A minibinder for a TetR family transcriptional regulator

The starting design is a 70-residue, four-helix minibinder that lays its second helix across a largely helical surface of a TetR family transcriptional regulator from Pseudomonadota. All structures and binding effects here are computed, not measured.

Target sequence: MPDALPSVATPLKPQRRKRAETMAETRASLVAAARRAFAERGYAATSMDDFTGEAGFTRGALYHHFGSKQGLLAAVIEQIEAEVGERLRAVSDAAPSPWEGLRRRCRTYLELALVPEIRRIILQDARAVFGDVPQVAQSVAIAALEDAIQGLVAAGTVAPVHAGVTARMLYGAVTEASFWIAEPDGDPAVRLAQSLDGLDRLLGGLLAR

Starting design: SEEEEAEVKATMSDESPEAREKFKAFLYIYFAFLMFASPGNEKQIENVRRYMSENIGEPFFHYFLKFVRR

Predicted complex (target, then binder):
Amino acid sequence: MPDALPSVATPLKPQRRKRAETMAETRASLVAAARRAFAERGYAATSMDDFTGEAGFTRGALYHHFGSKQGLLAAVIEQIEAEVGERLRAVSDAAPSPWEGLRRRCRTYLELALVPEIRRIILQDARAVFGDVPQVAQSVAIAALEDAIQGLVAAGTVAPVHAGVTARMLYGAVTEASFWIAEPDGDPAVRLAQSLDGLDRLLGGLLAR
Amino acid sequence: SEEEEAEVKATMSDESPEAREKFKAFLYIYFAFLMFASPGNEKQIENVRRYMSENIGEPFFHYFLKFVRR
Repeated sequence: MPDALPSVATPLKPQRRKRAETMAETRASLVAAARRAFAERGYAATSMDDFTGEAGFTRGALYHHFGSKQGLLAAVIEQIEAEVGERLRAVSDAAPSPWEGLRRRCRTYLELALVPEIRRIILQDARAVFGDVPQVAQSVAIAALEDAIQGLVAAGTVAPVHAGVTARMLYGAVTEASFWIAEPDGDPAVRLAQSLDGLDRLLGGLLAR
Repeated sequence: SEEEEAEVKATMSDESPEAREKFKAFLYIYFAFLMFASPGNEKQIENVRRYMSENIGEPFFHYFLKFVRR
């Protein structure tokens, strides 16, 4: 029986393992190239064809991995979001108290609006391409803020405010300020400085006493 | 799973209005969680599970977990 040899029992060949790693590296290389292009020229001015001249980047590979320019943008956004999440976790972990954790996350969120990739890709182009934040995502954010505020009230750090209302107001303030700082027609450094001052004053008003 | 991850990635590249809305919701929910929630808070994780399962599907929640619990 020529098929009696158990190919299933055979260890993975180096060639099979190398091919899987190469495909993953190719996708990663495409995302990295797109991220640079979107940050430098913007989403609208970048074409899928801009990448066909680089080694390993064929039109077929681009459409196979991403389907469209929008799919490529989505992959870039996912990567940036993961990096932002790691940054915000580190900020919270380094904070000396839950209050400072909340305050520093909010401030860092606004400060990220000056990072060129985040400003252009996340705050400008993603909104233009995908539209406004859906209600379900707002609900996730507000629920998390409400939970954090409830904990601060229970600890006596924050005055006995209505946590749900406060969470909605804080979410609105931080998200509005972030998009306003990122607007192309303003001076983002000035808007950031003004927004950080406003945020600290609003947050300070929550403190017990 | 690999099958669920493949489903999510296929939705990412699908330009149909339904797939577009699902992945839009995923990206914004993930961003909202990163900005305002804690991966160590099981109540907040369960809230994400509920919202994703009800609105875009359980495979998206399992994909989300890969990023927040690595």

Along that helix, binder Leu27, Phe31, Met35 and Phe36 meet hydrophobic target side chains, while Lys24 and Tyr28 hydrogen-bond to the backbone of target residues 130 to 132. The other helices add flanking contacts. Each step modifies the current lead, initially this design.

What does arginine in place of Phe31 do?

Predicted binding is weaker, and the mutation is dropped. Phenylalanine rests against target Glu81, Tyr109 and Ile122. Arginine forms a salt bridge with Glu81 and a hydrogen bond with Tyr109 but leaves Ile122, so here the polar gains may not repay the lost packing.

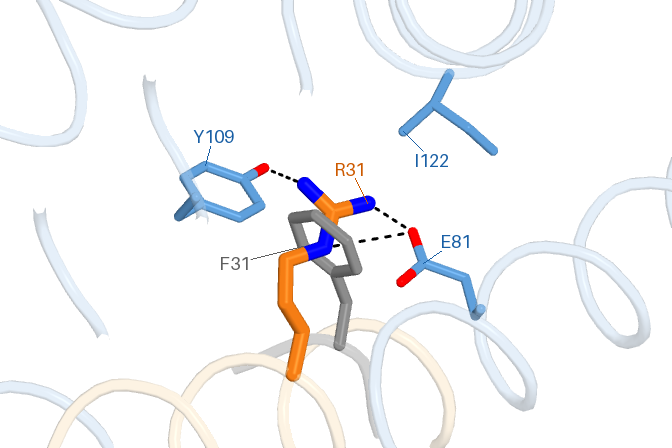
Arginine (new side chain, orange) in place of Phe31 (old, gray), with target Glu81, Tyr109 and Ile122 (blue). Throughout, dashed lines are the polar contacts of just the one model drawn; the text goes by what most predictions agree on, which may be fewer bonds.

How about threonine in place of Ala37 and isoleucine in place of Pro39?

The pair is predicted to diminish binding sharply. In the loop after the second helix, Ala37 makes a backbone hydrogen bond to target Arg105, and Pro39 grazes target Arg89. The variant cannot be placed reliably, so a distorted loop is only a possible explanation.

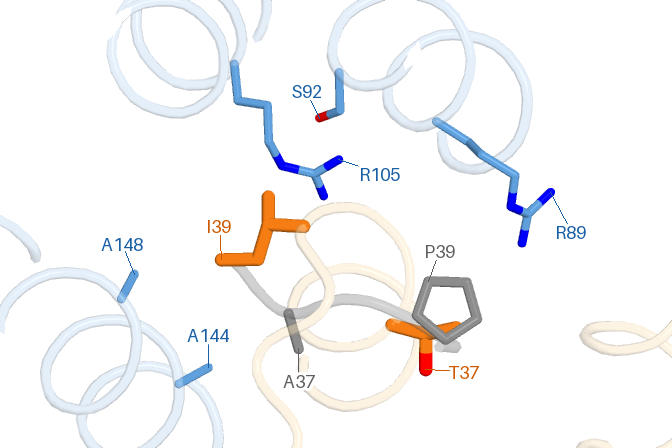
Threonine and isoleucine in place of Ala37 and Pro39, overlaid on the earlier pose near target Arg89 and Arg105.

What follows from alanine in place of Ser13 and valine in place of Tyr51?

Predicted binding is stronger, and this becomes the current lead. On the first helix, position 13 eases away from target Phe66. On the third, valine keeps target Val140 but gives up the tyrosine's contacts with Val136 and Ser139. Reduced contact does not explain the gain, and neither mutation can be credited alone.

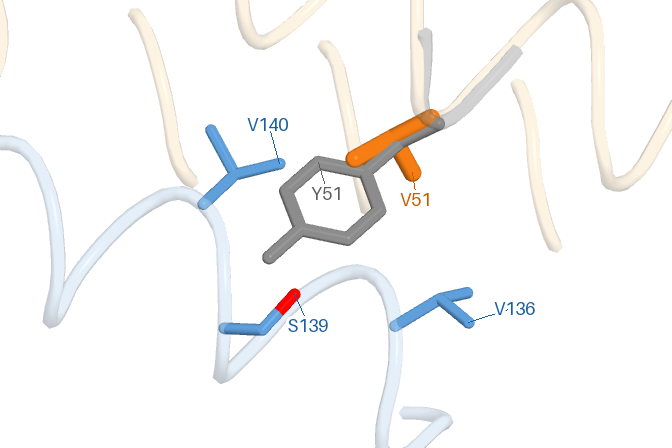
Valine in place of Tyr51, with target Val136, Ser139 and Val140.

What about leucine in place of both Phe31 and Met35, with valine in place of Gln44?

Predicted binding is far weaker, with no dependable model of the complex. Phe31 and Met35 both lean on target Tyr109, and Gln44, on the third helix, meets target Ala144. Shorter, branched replacements may fit poorly, though their effects cannot be separated.

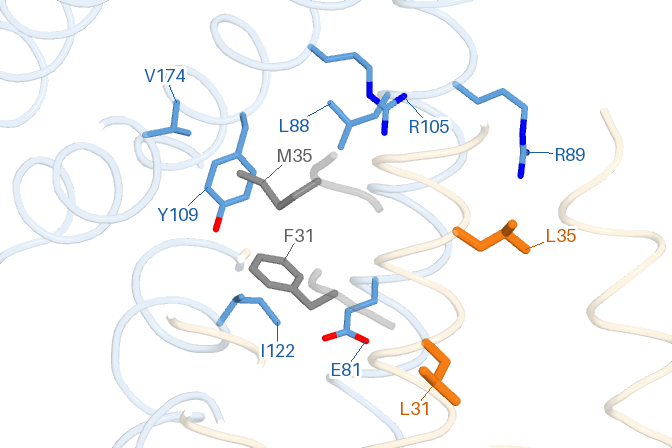
Leucines in place of Phe31 and Met35, overlaid on the earlier pose near target Glu81, Tyr109 and Ile122.

How does isoleucine in place of Phe26 fare?

It is predicted to diminish binding. This second-helix phenylalanine only brushes target Glu78, and isoleucine makes no lasting contact. Binder Tyr63 also loses its packing against Glu78, suggesting that the ring helps position its neighbors.

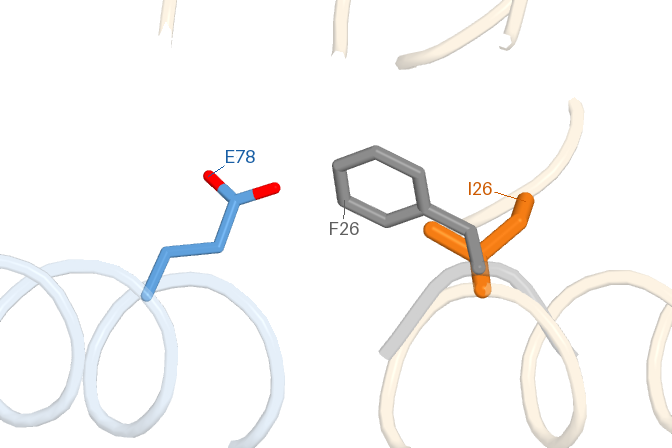
Isoleucine in place of Phe26, beside target Glu78.

And threonine in place of Phe23?

This mutation is predicted to boost binding and joins the current lead. Phenylalanine, early in the second helix, presses on target Ala74, which threonine scarcely reaches. Binder Tyr28 gains contact with target Asp132, so the smaller residue may let the helix settle more comfortably.

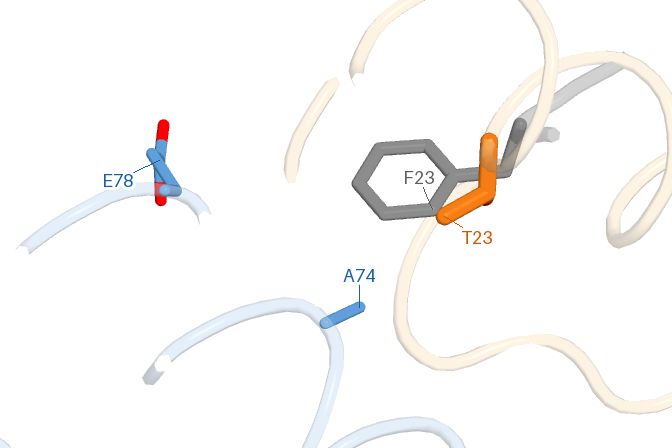
Threonine in place of Phe23, near target Ala74 and Glu78.

What happens with glutamine in place of Ala13?

Predicted binding is about the same, so alanine stays. Both residues touch target Phe66, and glutamine adds a hydrogen bond to the backbone of target His65. That bond may merely replace one with water.

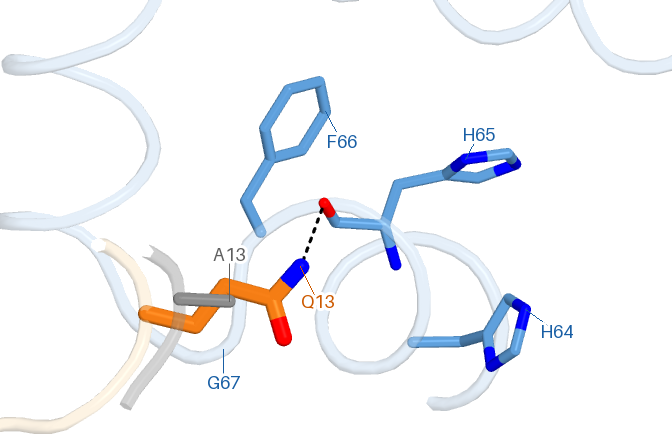
Glutamine in place of Ala13, with target His65 and Phe66.

What comes of phenylalanine in place of Met12, lysine in place of Arg20 and phenylalanine in place of Tyr28?

Predicted binding is much weaker, and the binder's position becomes uncertain. Met12 only skims the target, but Arg20 hydrogen-bonds to target Gln70, and Tyr28 to the backbone of target Gly131. Removing the tyrosine hydroxyl is one plausible cost among these changes.

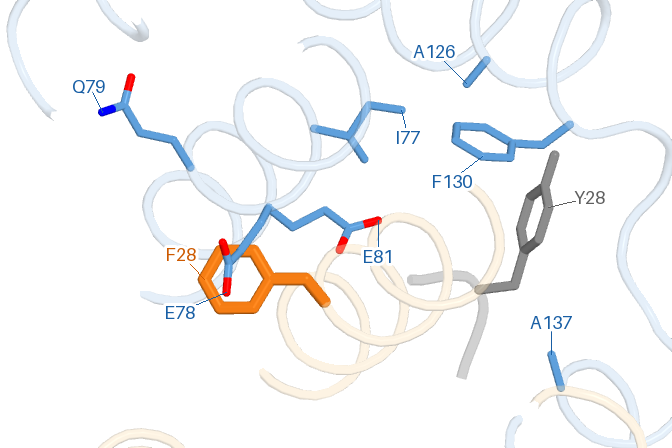
Phenylalanine in place of Tyr28, overlaid on the earlier pose with target Ala126, Phe130 and Ala137.

What does leucine in place of Phe67 do?

It leaves predicted binding essentially unchanged and is not kept at this step. On the fourth helix, leucine retains contact with target Glu78 and loses Ala82, so the ring seems dispensable.

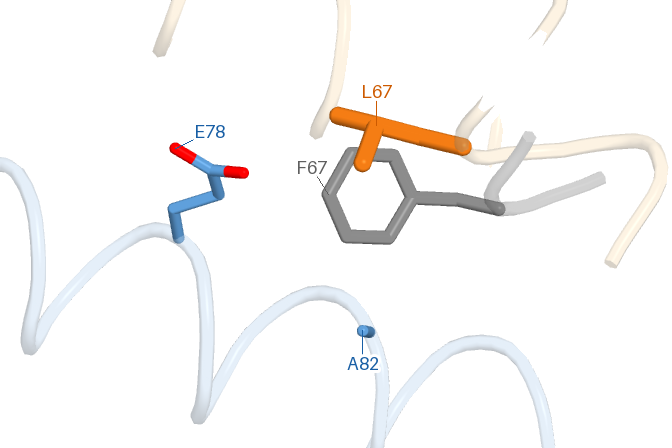
Leucine in place of Phe67, with target Glu78 and Ala82.

How about arginine in place of Phe31, asparagine in place of Leu34 and leucine in place of Phe67?

Together they are predicted to boost binding, and all three enter the current lead. Arg31 again pairs with target Glu81, but now hydrogen-bonds to the backbone of target Ile122. Where Leu34 lay against target Glu81 and Gly85, asparagine keeps Gly85 and adds hydrogen bonds to Arg89 and the Glu81 backbone. Leu67 still meets target Glu78.

Arg31 alone is unfavorable in the starting design, and Leu67 alone is neutral. Arg31 and Asn34 may therefore cooperate around this charged patch, although Asn34 is not tested alone and the lead has also changed since the first step.

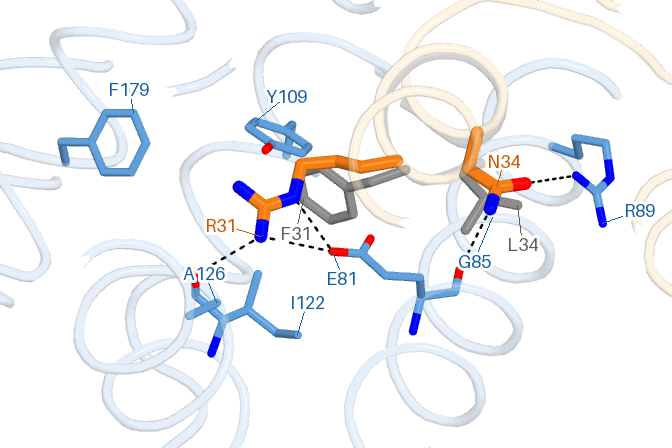
Arginine and asparagine in place of Phe31 and Leu34, with target Glu81, Gly85, Arg89 and Ile122.

What follows from glutamate in place of Ala32, leucine in place of Phe33 and glycine in place of Phe36?

Predicted binding is far weaker. Glu32 gains a hydrogen bond to target Tyr171 but brings charge to where alanine fits against target Val140 and Ala141. Leu33 makes firmer contact with Val140. Glycine gives up the ring's packing on target Cys106 and Leu145 and may loosen the helix. Buried charge and lost bulk could both contribute.

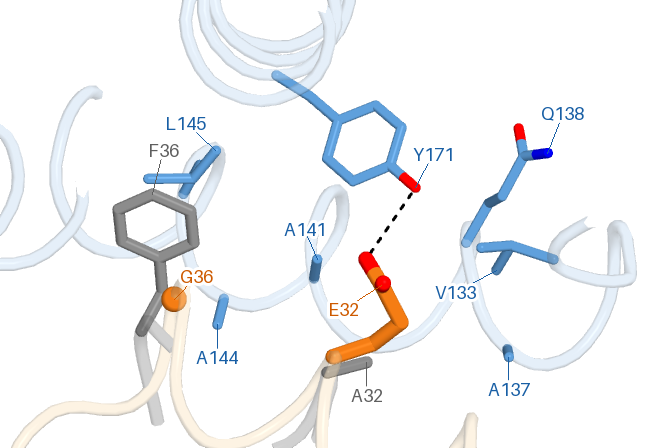
Glutamate and glycine in place of Ala32 and Phe36, with target Ala141, Leu145 and Tyr171.

And valine in place of Leu27, glutamine in place of Phe36 and tryptophan in place of Tyr63?

This step is predicted to diminish binding greatly and yields no trustworthy bound arrangement. In the current lead, Leu27 nestles among target Ala74, Ile77, Glu78 and Phe130, Phe36 covers target Leu145, and Tyr63 hydrogen-bonds to target Glu78. Disturbing any of these could be responsible.

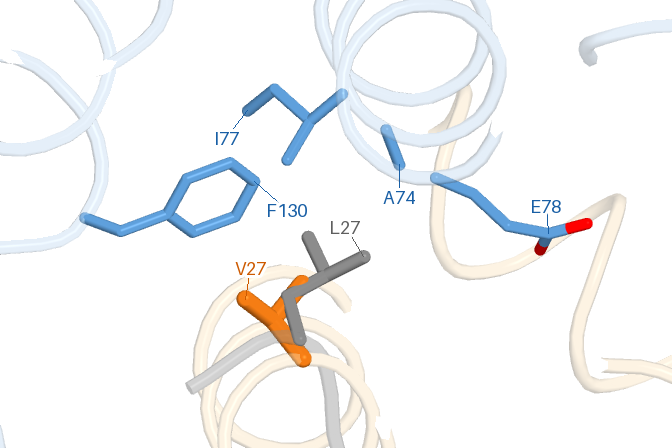
Valine in place of Leu27, overlaid on the earlier pose with target Ala74, Ile77, Glu78 and Phe130.

How does glutamate in place of Pro39 fare?

Predicted binding holds about level, and proline stays. Packing against target Arg89 becomes a salt bridge, whose benefit may be offset by the cost of shedding water or by a looser loop.

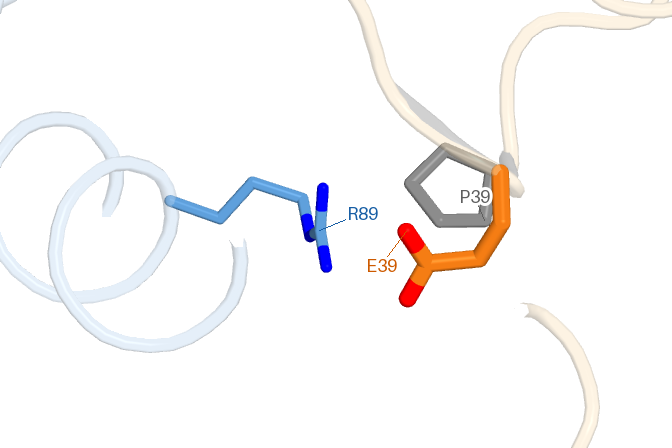
Glutamate in place of Pro39, beside target Arg89.

What happens with arginine in place of both Leu27 and Tyr28, plus aspartate in place of Asn47?

Much weaker binding is predicted. Binder Arg27 keeps target Ile77 and Phe130 but loses Ala74 and Glu78. Binder Arg28 retains only target Val133, giving up the bond to Gly131. Position 47, on the third helix, hardly reaches the target either way, which suggests the arginines do more of the harm.

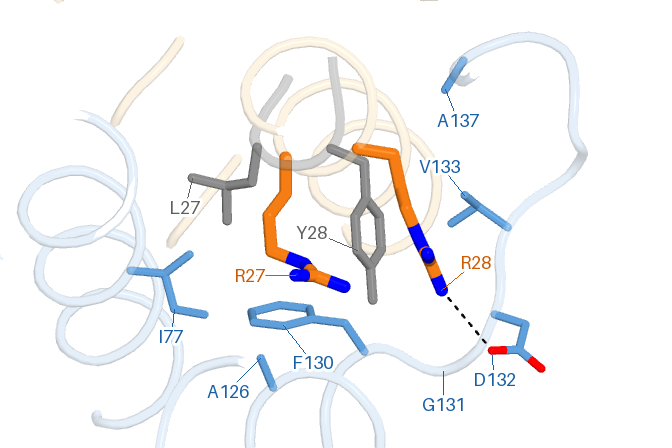
Arginines in place of Leu27 and Tyr28, with target Ile77, Phe130, Gly131 and Val133.

What does valine in place of Ala13 do?

Predicted binding barely changes, and alanine remains. A backbone hydrogen bond to target Ser68 gives way to packing against target Phe66, apparently an even trade.

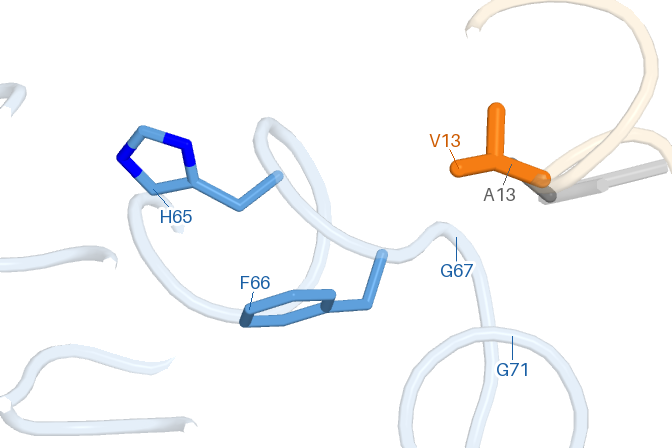
Valine in place of Ala13, near target His65 and Phe66.

The best design overall carries Ala13, Thr23, Arg31, Asn34, Val51 and Leu67, and its predicted binding is far stronger than that of the starting design.

Final design: SEEEEAEVKATMADESPEAREKTKAFLYIYRAFNMFASPGNEKQIENVRRVMSENIGEPFFHYFLKLVRR

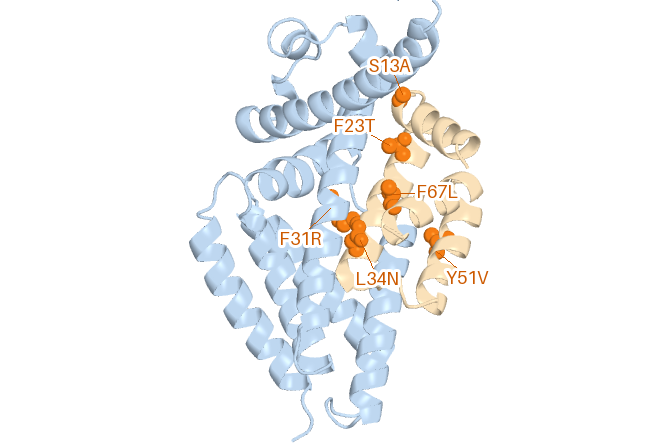
The final complex, with the target pale blue, the binder pale orange and side chains that differ from the start as orange spheres.

What does this target want from a binder?

The predictions favor an interface carried by the second helix: hydrophobic Leu27 against target Ile77 and Phe130, Lys24 and Tyr28 bonding to the backbone around target Gly131, small Ala32 beside target Ala141, Met35 on target Tyr109, and bulky Phe36 on target Leu145. That advice rests on modelled contacts and grouped mutations. Near target Glu81 and Arg89, they favor polar Arg31 and Asn34, introduced together with Leu67. They also prefer threonine to phenylalanine at binder position 23 and phenylalanine to isoleucine at 26, while positions 13, 39 and 67 tolerate some variety.

The predictions disfavor combinations that put charge at binder positions 27, 28 or 32, strip the ring from 36, or place branched residues at both 37 and 39. An added hydrogen bond or salt bridge does not by itself ensure stronger predicted binding.